# Reshaping a minibinder against an XRE-family regulator

The target is an XRE-family transcriptional regulator from Thioalkalivibrio, possibly just one domain of it: MHCETGSMTEDIRDVVVELDGLSRTVPGIRGMFCDTCKEIEFCDGDSAARYAEVMDALIAERKTALALEVRNLRKKLKLTQRQASMIFGGGINAFSRYERGVTEPSRAVMTLLHVMERHPEIRDELCKEQGL

The starting design is a 94-residue minibinder: ERRYRYLEVEFKTKDNRYSLQVIASESIDKKDKESSSLYFFLFRIRESGSGSLVYMSRLMVDDAEKGFDLIEKKIEKAVKKFNLKLRASHSIFQ

Co-folded model of the target and the binder:
């Protein structure tokens, strides 16, 4: 417990899970709660399993959403996966891996994709530099 | 856009019987118009073969460094409680 003045109380509460902009409520979680620092210690196997299941679902949802975002941006830019990999680096299979959810693109890659989406002249210049 | 706000790290024991996982993410509070960062941390231990949870705890802090310090302490406590021998296995940003 990281709270200096709080105490843990056994209770049953609906708990919100937030992950990278995604959220979901897990109802009826039994555990030890600190009202000051919002720490939860899971002491009930069913509650821990249900929380973990929702967390795993959010992780999977985040992965799928990111992969789809990359695919949509690439298609909007009218680039094949190979052409995108030539512009952004990371190897000839980089965008295949991003769009299958195997590898997460860096913040720099995502930022440049969005810049190119908003600024077609930059997209065209970067393509020209790669002979595309 | 917010990829660097999410971290997932997994450690395995030397005997590969257990997996320790830390998930950290920035929490957005839409009730407060001034952006106030809360950081969500989940620490859990699973048996590798079955996937069964052995331990799980969650905490929220307003300082990411403090959160990592607390998670390190929880890992140290779990290592002692469960007599674990860890190997360094990292999946983090480069």
């Amino acid at each position: 417990m990281h709270c200096e003045t709080g105490s843990m109380t056994e209770d049953i509460r609906d708990v919100v899970v937030e992950l990278d902009g995604l959220s979901r409520t897990v109802p009826g979680i039994r555990g030890m709660f600190c009202d000051t620092c919002k720490e939860i210690e899971f002491c009930d196997g069913d509650s821990a399993a249900r929380y973990a299941e929702v967390m795993d679902a959010l992780i999977a949802e985040r992965k799928t959403a990111l992969a789809l975002e990359v695919r949509n941006l690439r298609k909007k830019l009218k680039l094949t996966q190979r052409q995108a990999s030539m512009i952004f680096g990371g190897g000839i299979n980089a965008f295949s891996r991003y769009e299958r959810g195997v590898t997460e693109p860096s913040r720099a890659v995502m930022t440049l994709l969005h810049v190119m989406e908003r600024h077609p002249e930059i997209r065209d210049e970067l393509c020209k530099e790669q002979g595309l | 856009e917010r990829r660097y706000r999410y971290l997932e790290v997994e450690f395995k024991t030397k005997d590969n019987r257990y997996s320790l996982q830390v998930i950290a993410s920035e929490s957005i509070d839409k009730k407060d118009k001034e952006s106030s960062s809360l950081y969500f941390f989940l620490f859990r231990i699973r048996e590798s073969g079955s996937g069964s949870l052995v331990y799980m705890s969650r905490l929220m802090v307003d300082d990411a460094e403090k959160g990592f310090d607390l998670i390190e302490k929880k890992i140290e406590k779990a290592v002692k409680k469960f007599n674990l021998k860890l190997r360094a296995s990292h999946s983090i940003f480069q």

The site on the target includes strand residues V15 to L19 and K38 to E41, nearby loop residues such as H2, D20 and F42, and a helical face running from A48 to R62. The binder meets it with four strands and a helix. All structures and binding outcomes here are computed, and none has been measured.

Every replacement is in the binder. Each variant is built on and compared with the reference, the best design so far, which is initially the starting design.

## R to E at position 58, V to A at position 61

What does a charge reversal do alongside a smaller hydrophobic residue?

Prediction: The modelled interface deteriorates sharply. On the binder's fourth strand, R58 hydrogen-bonds to the backbone of target K38, pairs backbone to backbone with target I40, and rests against target I40 and Y51. E58 only grazes the target, A61 loses valine's contact with target H2, and the binder shifts. Either replacement could be responsible.

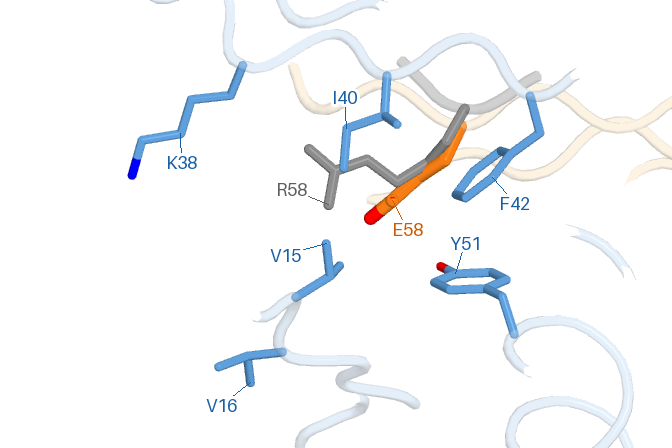
R to E at position 58 near target K38, I40 and Y51, with the old side chain gray, the new one orange and target residues blue. Throughout, dashed lines are the polar contacts of just the one model drawn; a bond that most other predictions lack is treated as absent in the text.

## R to M at position 58

Can a long, uncharged side chain stand in for arginine?

Prediction: This variant comes out far behind, and the model finds no convincing way to dock it. Methionine offers reach but lacks arginine's charge and hydrogen-bond donors, so length alone seems insufficient.

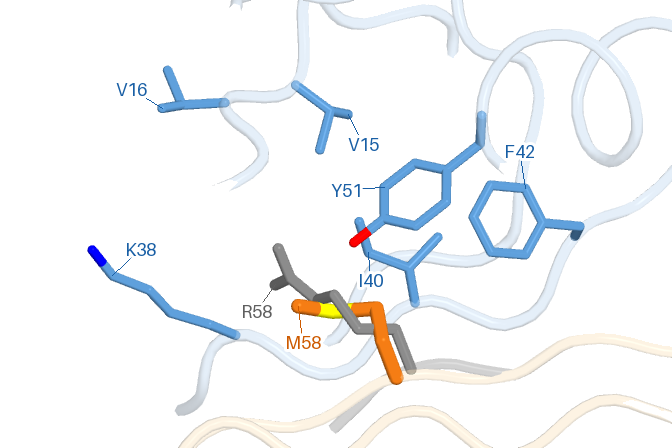
R to M at position 58, with target K38, I40 and Y51.

## S to Q at position 27, M to L at position 56

How do a longer loop residue and a branched strand residue fare?

Prediction: The pair is predicted to be very damaging, leaving no reliable binding arrangement. Binder S27 only brushes target E18, whereas M56 pairs with the backbone of target F42 and nestles among target F42, A48, Y51 and A52. Leucine may fit that patch poorly, though it is not tested alone.

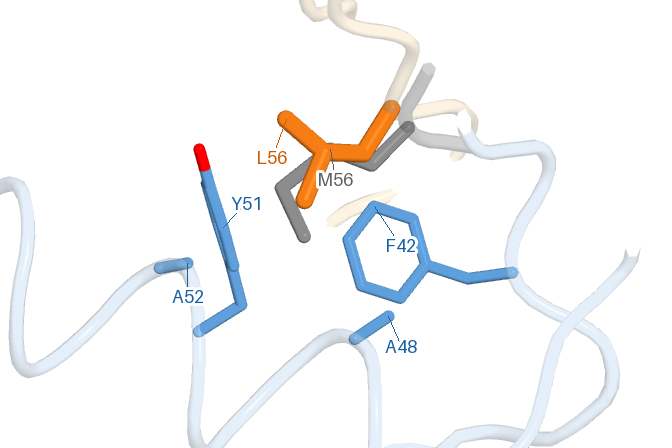
M to L at position 56, with target F42, A48, Y51 and A52.

## R to Q at position 46, K to L at position 74

What happens when these positive charges go?

Prediction: The variant is predicted to bind worse. Binder R46, on the third strand, gives up its salt bridge to target D56. On the helix, K74 trades salt bridges with target E39 and E41 for leucine's packing against target M1 and H2. New contacts with the target's N-terminus apparently fail to repay the lost charge pairing.

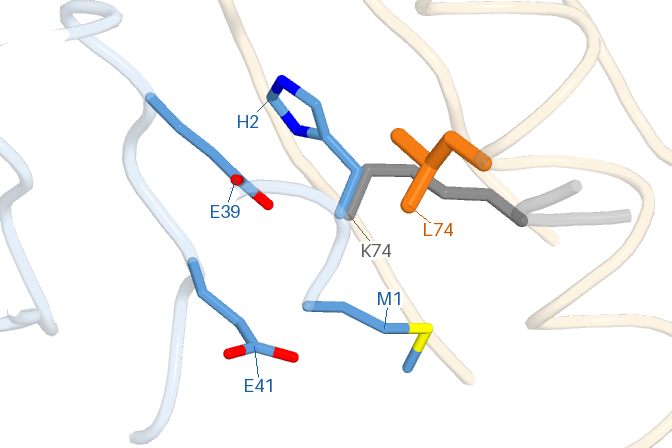
K to L at position 74, with target M1, H2, E39 and E41.

## I to L at position 23, R to N at position 44

How does the target helix respond to a leucine and an asparagine?

Prediction: The combination is predicted to be neutral, so the reference stays. Binder I23, on the second strand, lies against target M55 and I59, while L23 merely skims M55. N44 drops arginine's salt bridge to target D56. Binder Y6 picks up target I59, which may partly compensate.

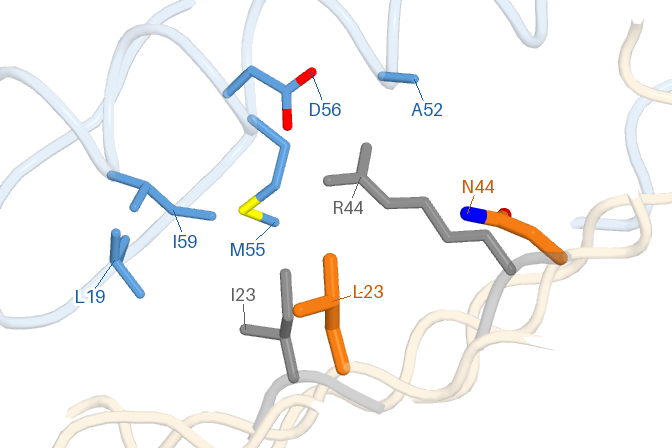
I to L at position 23 and R to N at position 44, with target M55, D56 and I59.

## R to Q at position 58

Can a neutral hydrogen-bond donor fill this position?

Prediction: Glutamine is predicted to be strongly deleterious, with no dependable docked structure. It is polar, but shorter than arginine and uncharged. Together with the methionine result, this suggests that the site needs arginine's combination of reach, charge and hydrogen bonding.

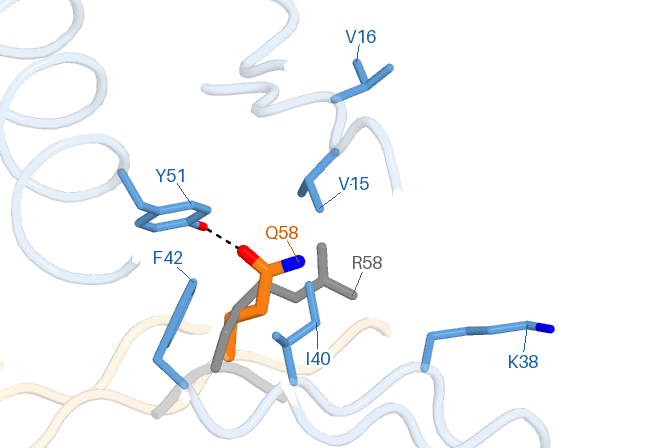
R to Q at position 58, with target K38, I40 and Y51.

## S to V at position 57, L to R at position 70

What do a valine on the fourth strand and an arginine on the helix bring?

Prediction: The modelled interface improves, and this variant becomes the reference. Binder S57 hardly reaches the target, but V57 settles against target E39 and E41. R70 exchanges leucine's contact with target H2 for a salt bridge to E39. Valine favors strands and arginine complements an acidic patch, so both could contribute.

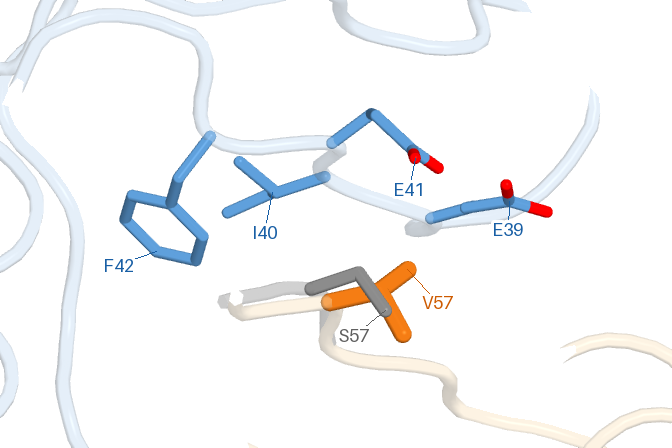
S to V at position 57, with target E39, I40, E41 and F42.

## V to I at position 57, R to L at position 70

How does a bulkier strand residue fare with leucine back on the helix?

Prediction: The variant falls far behind in the prediction. Binder I57 touches target E41 but no longer E39, and L70 returns to target H2, surrendering the E39 salt bridge. Binder K74 also loses its bridge to target E41. A weakened hold on this acidic patch is the likely explanation.

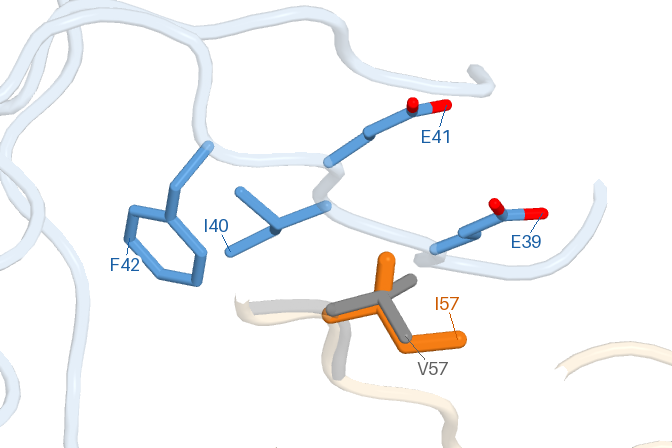
V to I at position 57, with target E39, I40, E41 and F42.

## L to D at position 42

What happens when a hydrophobic contact residue becomes acidic?

Prediction: Aspartate comes out ahead and is carried into the new reference. On the third strand, binder L42 leans on target M55; D42 instead touches and hydrogen-bonds to target Y51. A carboxylate is a good partner for a tyrosine hydroxyl, and that pairing seems to outweigh the lost hydrophobic packing. Binder R70 also gains a hydrogen bond to the backbone of target H2.

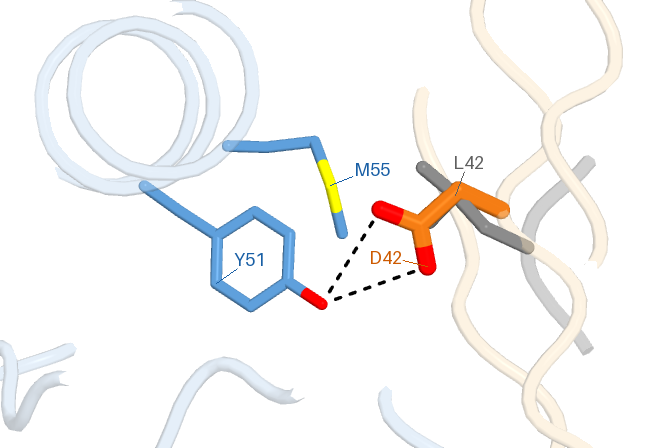
L to D at position 42, with target Y51 and M55.

## S to H at position 25, R to P at position 58

Can the binder's strands accommodate these rings?

Prediction: The variant is predicted to bind much worse. In the reference, binder R58 hydrogen-bonds with the backbones of target V16 and I40. Proline, which has no backbone NH, makes neither bond and sits against target F42 and Y51. Binder H25 keeps serine's contact with target L19 but loses D20, and the binder moves. Disrupted strand pairing is a plausible cause.

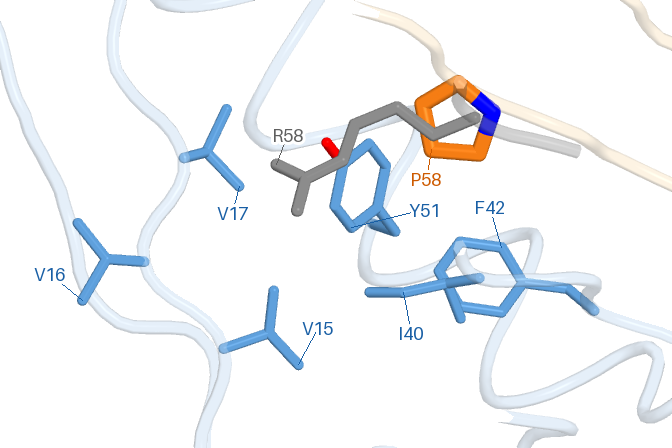
R to P at position 58, with target V16, I40, F42 and Y51.

## Y to L at position 6, K to E at position 14

What follows from removing an aromatic ring and reversing a loop charge?

Prediction: Both are predicted to be tolerated, without displacing the reference. On the first strand, binder Y6 contacts target L19 and R62, and L6 contacts target I59 and R62, perhaps an even trade. Binder position 14 makes no lasting contact with either charge.

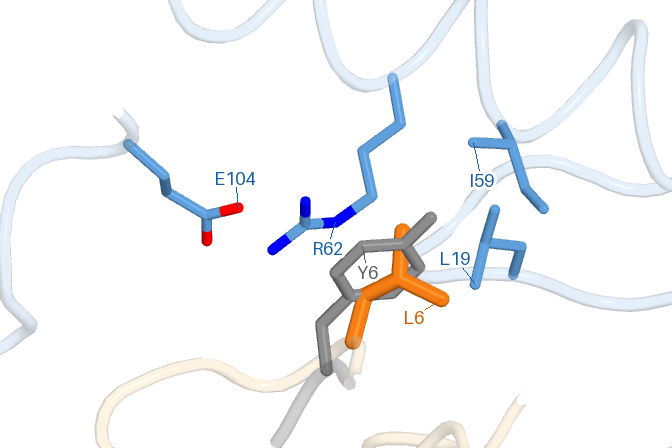
Y to L at position 6, with target L19, I59 and R62.

## E to R at position 26, D to R at position 29

What does swapping acids for arginines do?

Prediction: The modelled interface is essentially unchanged, and the reference stands. Binder position 26 only skirts target D20 and G21 either way. In the loop, previously unengaged position 29 gains a salt bridge to target E18, while binder R70 loses its hydrogen bond to target H2. An added charge pair need not bring a net gain.

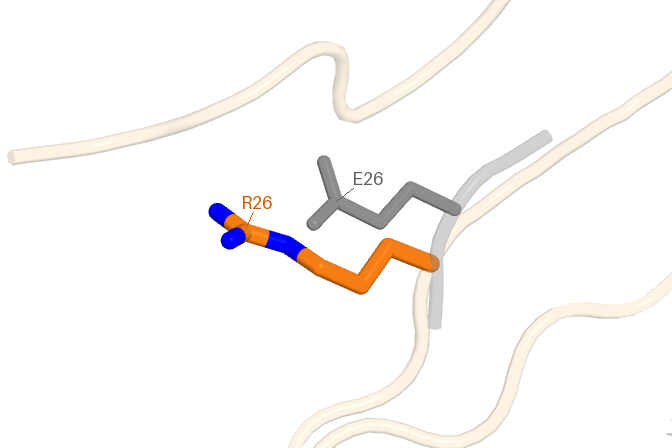
E to R at position 26, with no target residue close enough to be drawn.

## R to W at position 2, R to T at position 44

How do tryptophan and threonine fare in place of arginines?

Prediction: The pair is predicted to be highly deleterious. Binder position 2 has no stable contact before or after. T44 loses the salt bridge to target D56, and binder I23 leaves target I59. The variant with N44 lost the same bridge at no overall cost, so the contacts do not fully explain this drop.

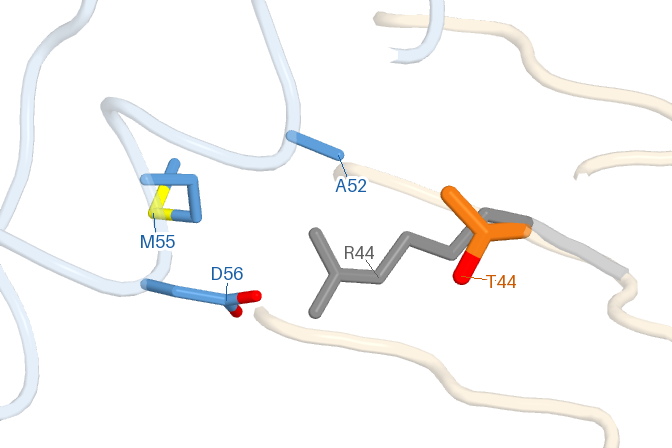
R to T at position 44, with target A52, M55 and D56.

## D to M at position 42, M to I at position 56

What do these hydrophobic residues do around target Y51?

Prediction: The modelled interface deteriorates greatly. Binder M42 turns to target M55, giving up aspartate's hydrogen bond to Y51. Binder I56 still touches target F42, A48 and Y51 but loses methionine's backbone pairing with F42. Both losses could matter.

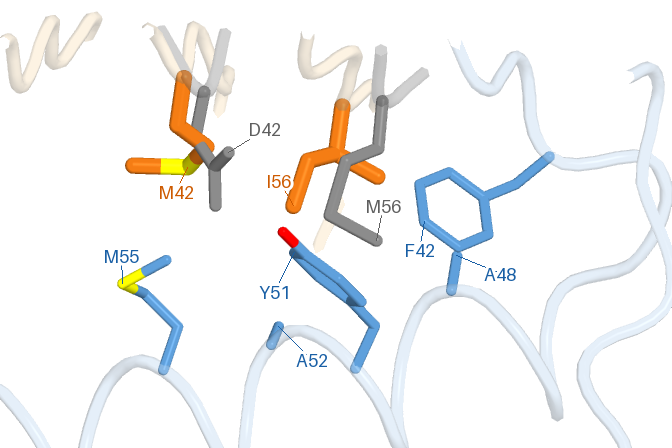
M to I at position 56 and D to M at position 42, with target F42, A48, Y51 and M55.

## Y to F at position 4, V to I at position 54

What do conservative replacements away from the contacts do?

Prediction: They are predicted to be beneficial together, and both join the reference. Neither the loop position 4 nor the strand position 54 holds a consistent target contact, before or after. Elsewhere, binder Y55 regains a hydrogen bond to target E41 and K74 a salt bridge to it, while R70 loses its bond to target H2. Any effect is probably indirect.

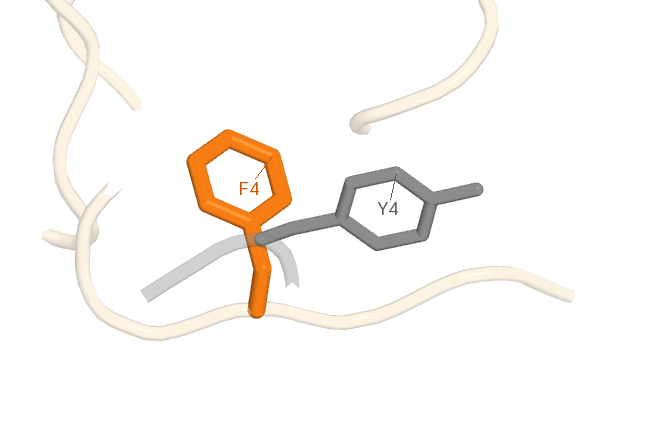
Y to F at position 4, with no target residue close enough to be drawn.

## S to N at position 27, K to E at position 66

How do a loop amide and a charge reversal on the helix fare?

Prediction: The variant comes out level with the reference and is not kept. Binder N27, like serine, just grazes target E18, and position 66 stays disengaged. Binder K73 gains a salt bridge to target E4 without evident benefit.

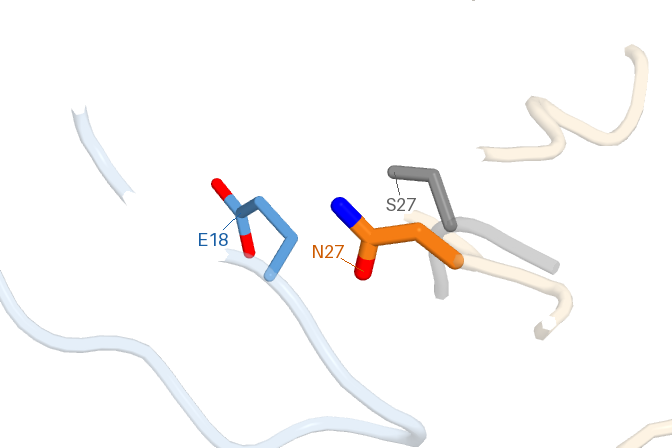
S to N at position 27, with target E18.

## S to N at position 27, D to R at position 29

What happens when these loop replacements are combined?

Prediction: The result is predicted to be neutral, leaving the reference in place. Binder N27 now hydrogen-bonds to the backbone of target D20, and R29 forms a salt bridge with target E18. Binder Y55 and K74 lose their bonds to target E41, however, which may cancel the gains.

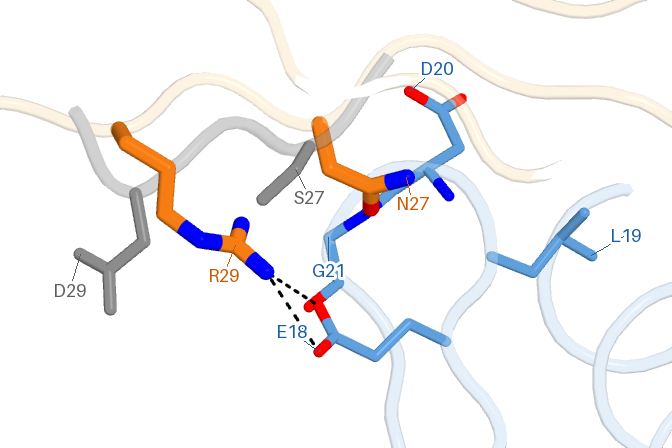
S to N at position 27 and D to R at position 29, with target E18 and D20.

## M to N at position 56, R to E at position 58

Can the fourth strand take an amide and an acid?

Prediction: The variant is predicted to bind far worse. Backbone pairing with target F42 and I40 survives, but binder N56 loses methionine's packing against target A48 and Y51. Binder E58 drops the bond to target V16 and hydrogen-bonds to target Y51, which binder D42 releases. Strand pairing alone appears insufficient without suitable side chains.

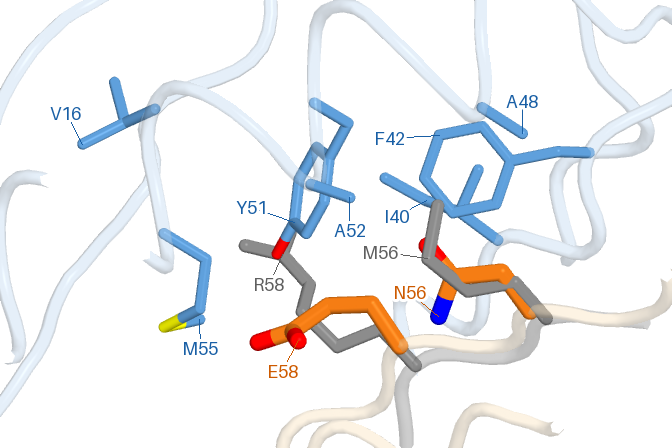
R to E at position 58 and M to N at position 56, with target V16, I40, F42, A48 and Y51.

## The resulting design

The best design overall is the variant that added F4 and I54: ERRFRYLEVEFKTKDNRYSLQVIASESIDKKDKESSSLYFFDFRIRESGSGSLIYMVRLMVDDAEKGFDRIEKKIEKAVKKFNLKLRASHSIFQ

It carries Y to F at position 4, L to D at position 42, V to I at position 54, S to V at position 57 and L to R at position 70. It comes out far ahead of the starting design in the prediction, with a confidently modelled interface.

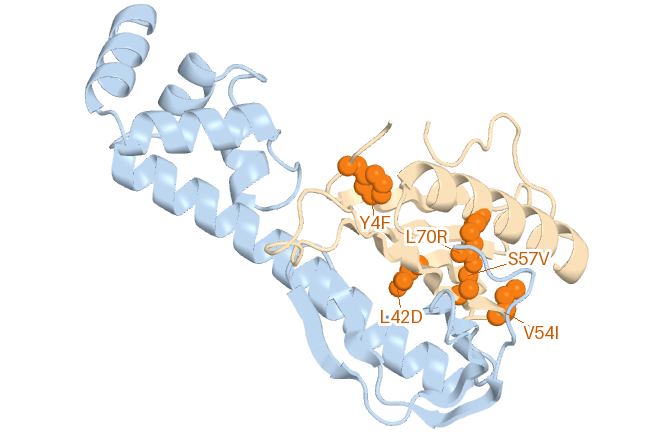
The whole final complex, with the target pale blue, the binder pale orange and side chains that differ from the start as orange spheres.

## What this target wants from a binder

The predictions favor a binder strand paired with target I40 and F42. On it, they favor R58, reaching the backbone of target V16, and the flexible, hydrophobic M56, lying against target F42, A48 and Y51. Every variant that replaces either falls far behind, although only position 58 is tested alone.

They also favor D42 as a hydrogen-bond partner for target Y51, and V57 with positively charged R70 and K74 around target E39 and E41. Binder R44 and R46 complement target D56, while Y6 and I23 cover the hydrophobic surface at target L19, M55 and I59, though some variants at positions 6, 23 and 44 are tolerated. F4 and I54 are favored as a pair, without touching the target.

The predictions argue against replacing R58 or M56, and against hydrophobic residues at binder positions 42, 70 and 74, bearing in mind that most of these changes come in pairs. Extra salt bridges at the rim, to target E18 or E4, bring no predicted net gain.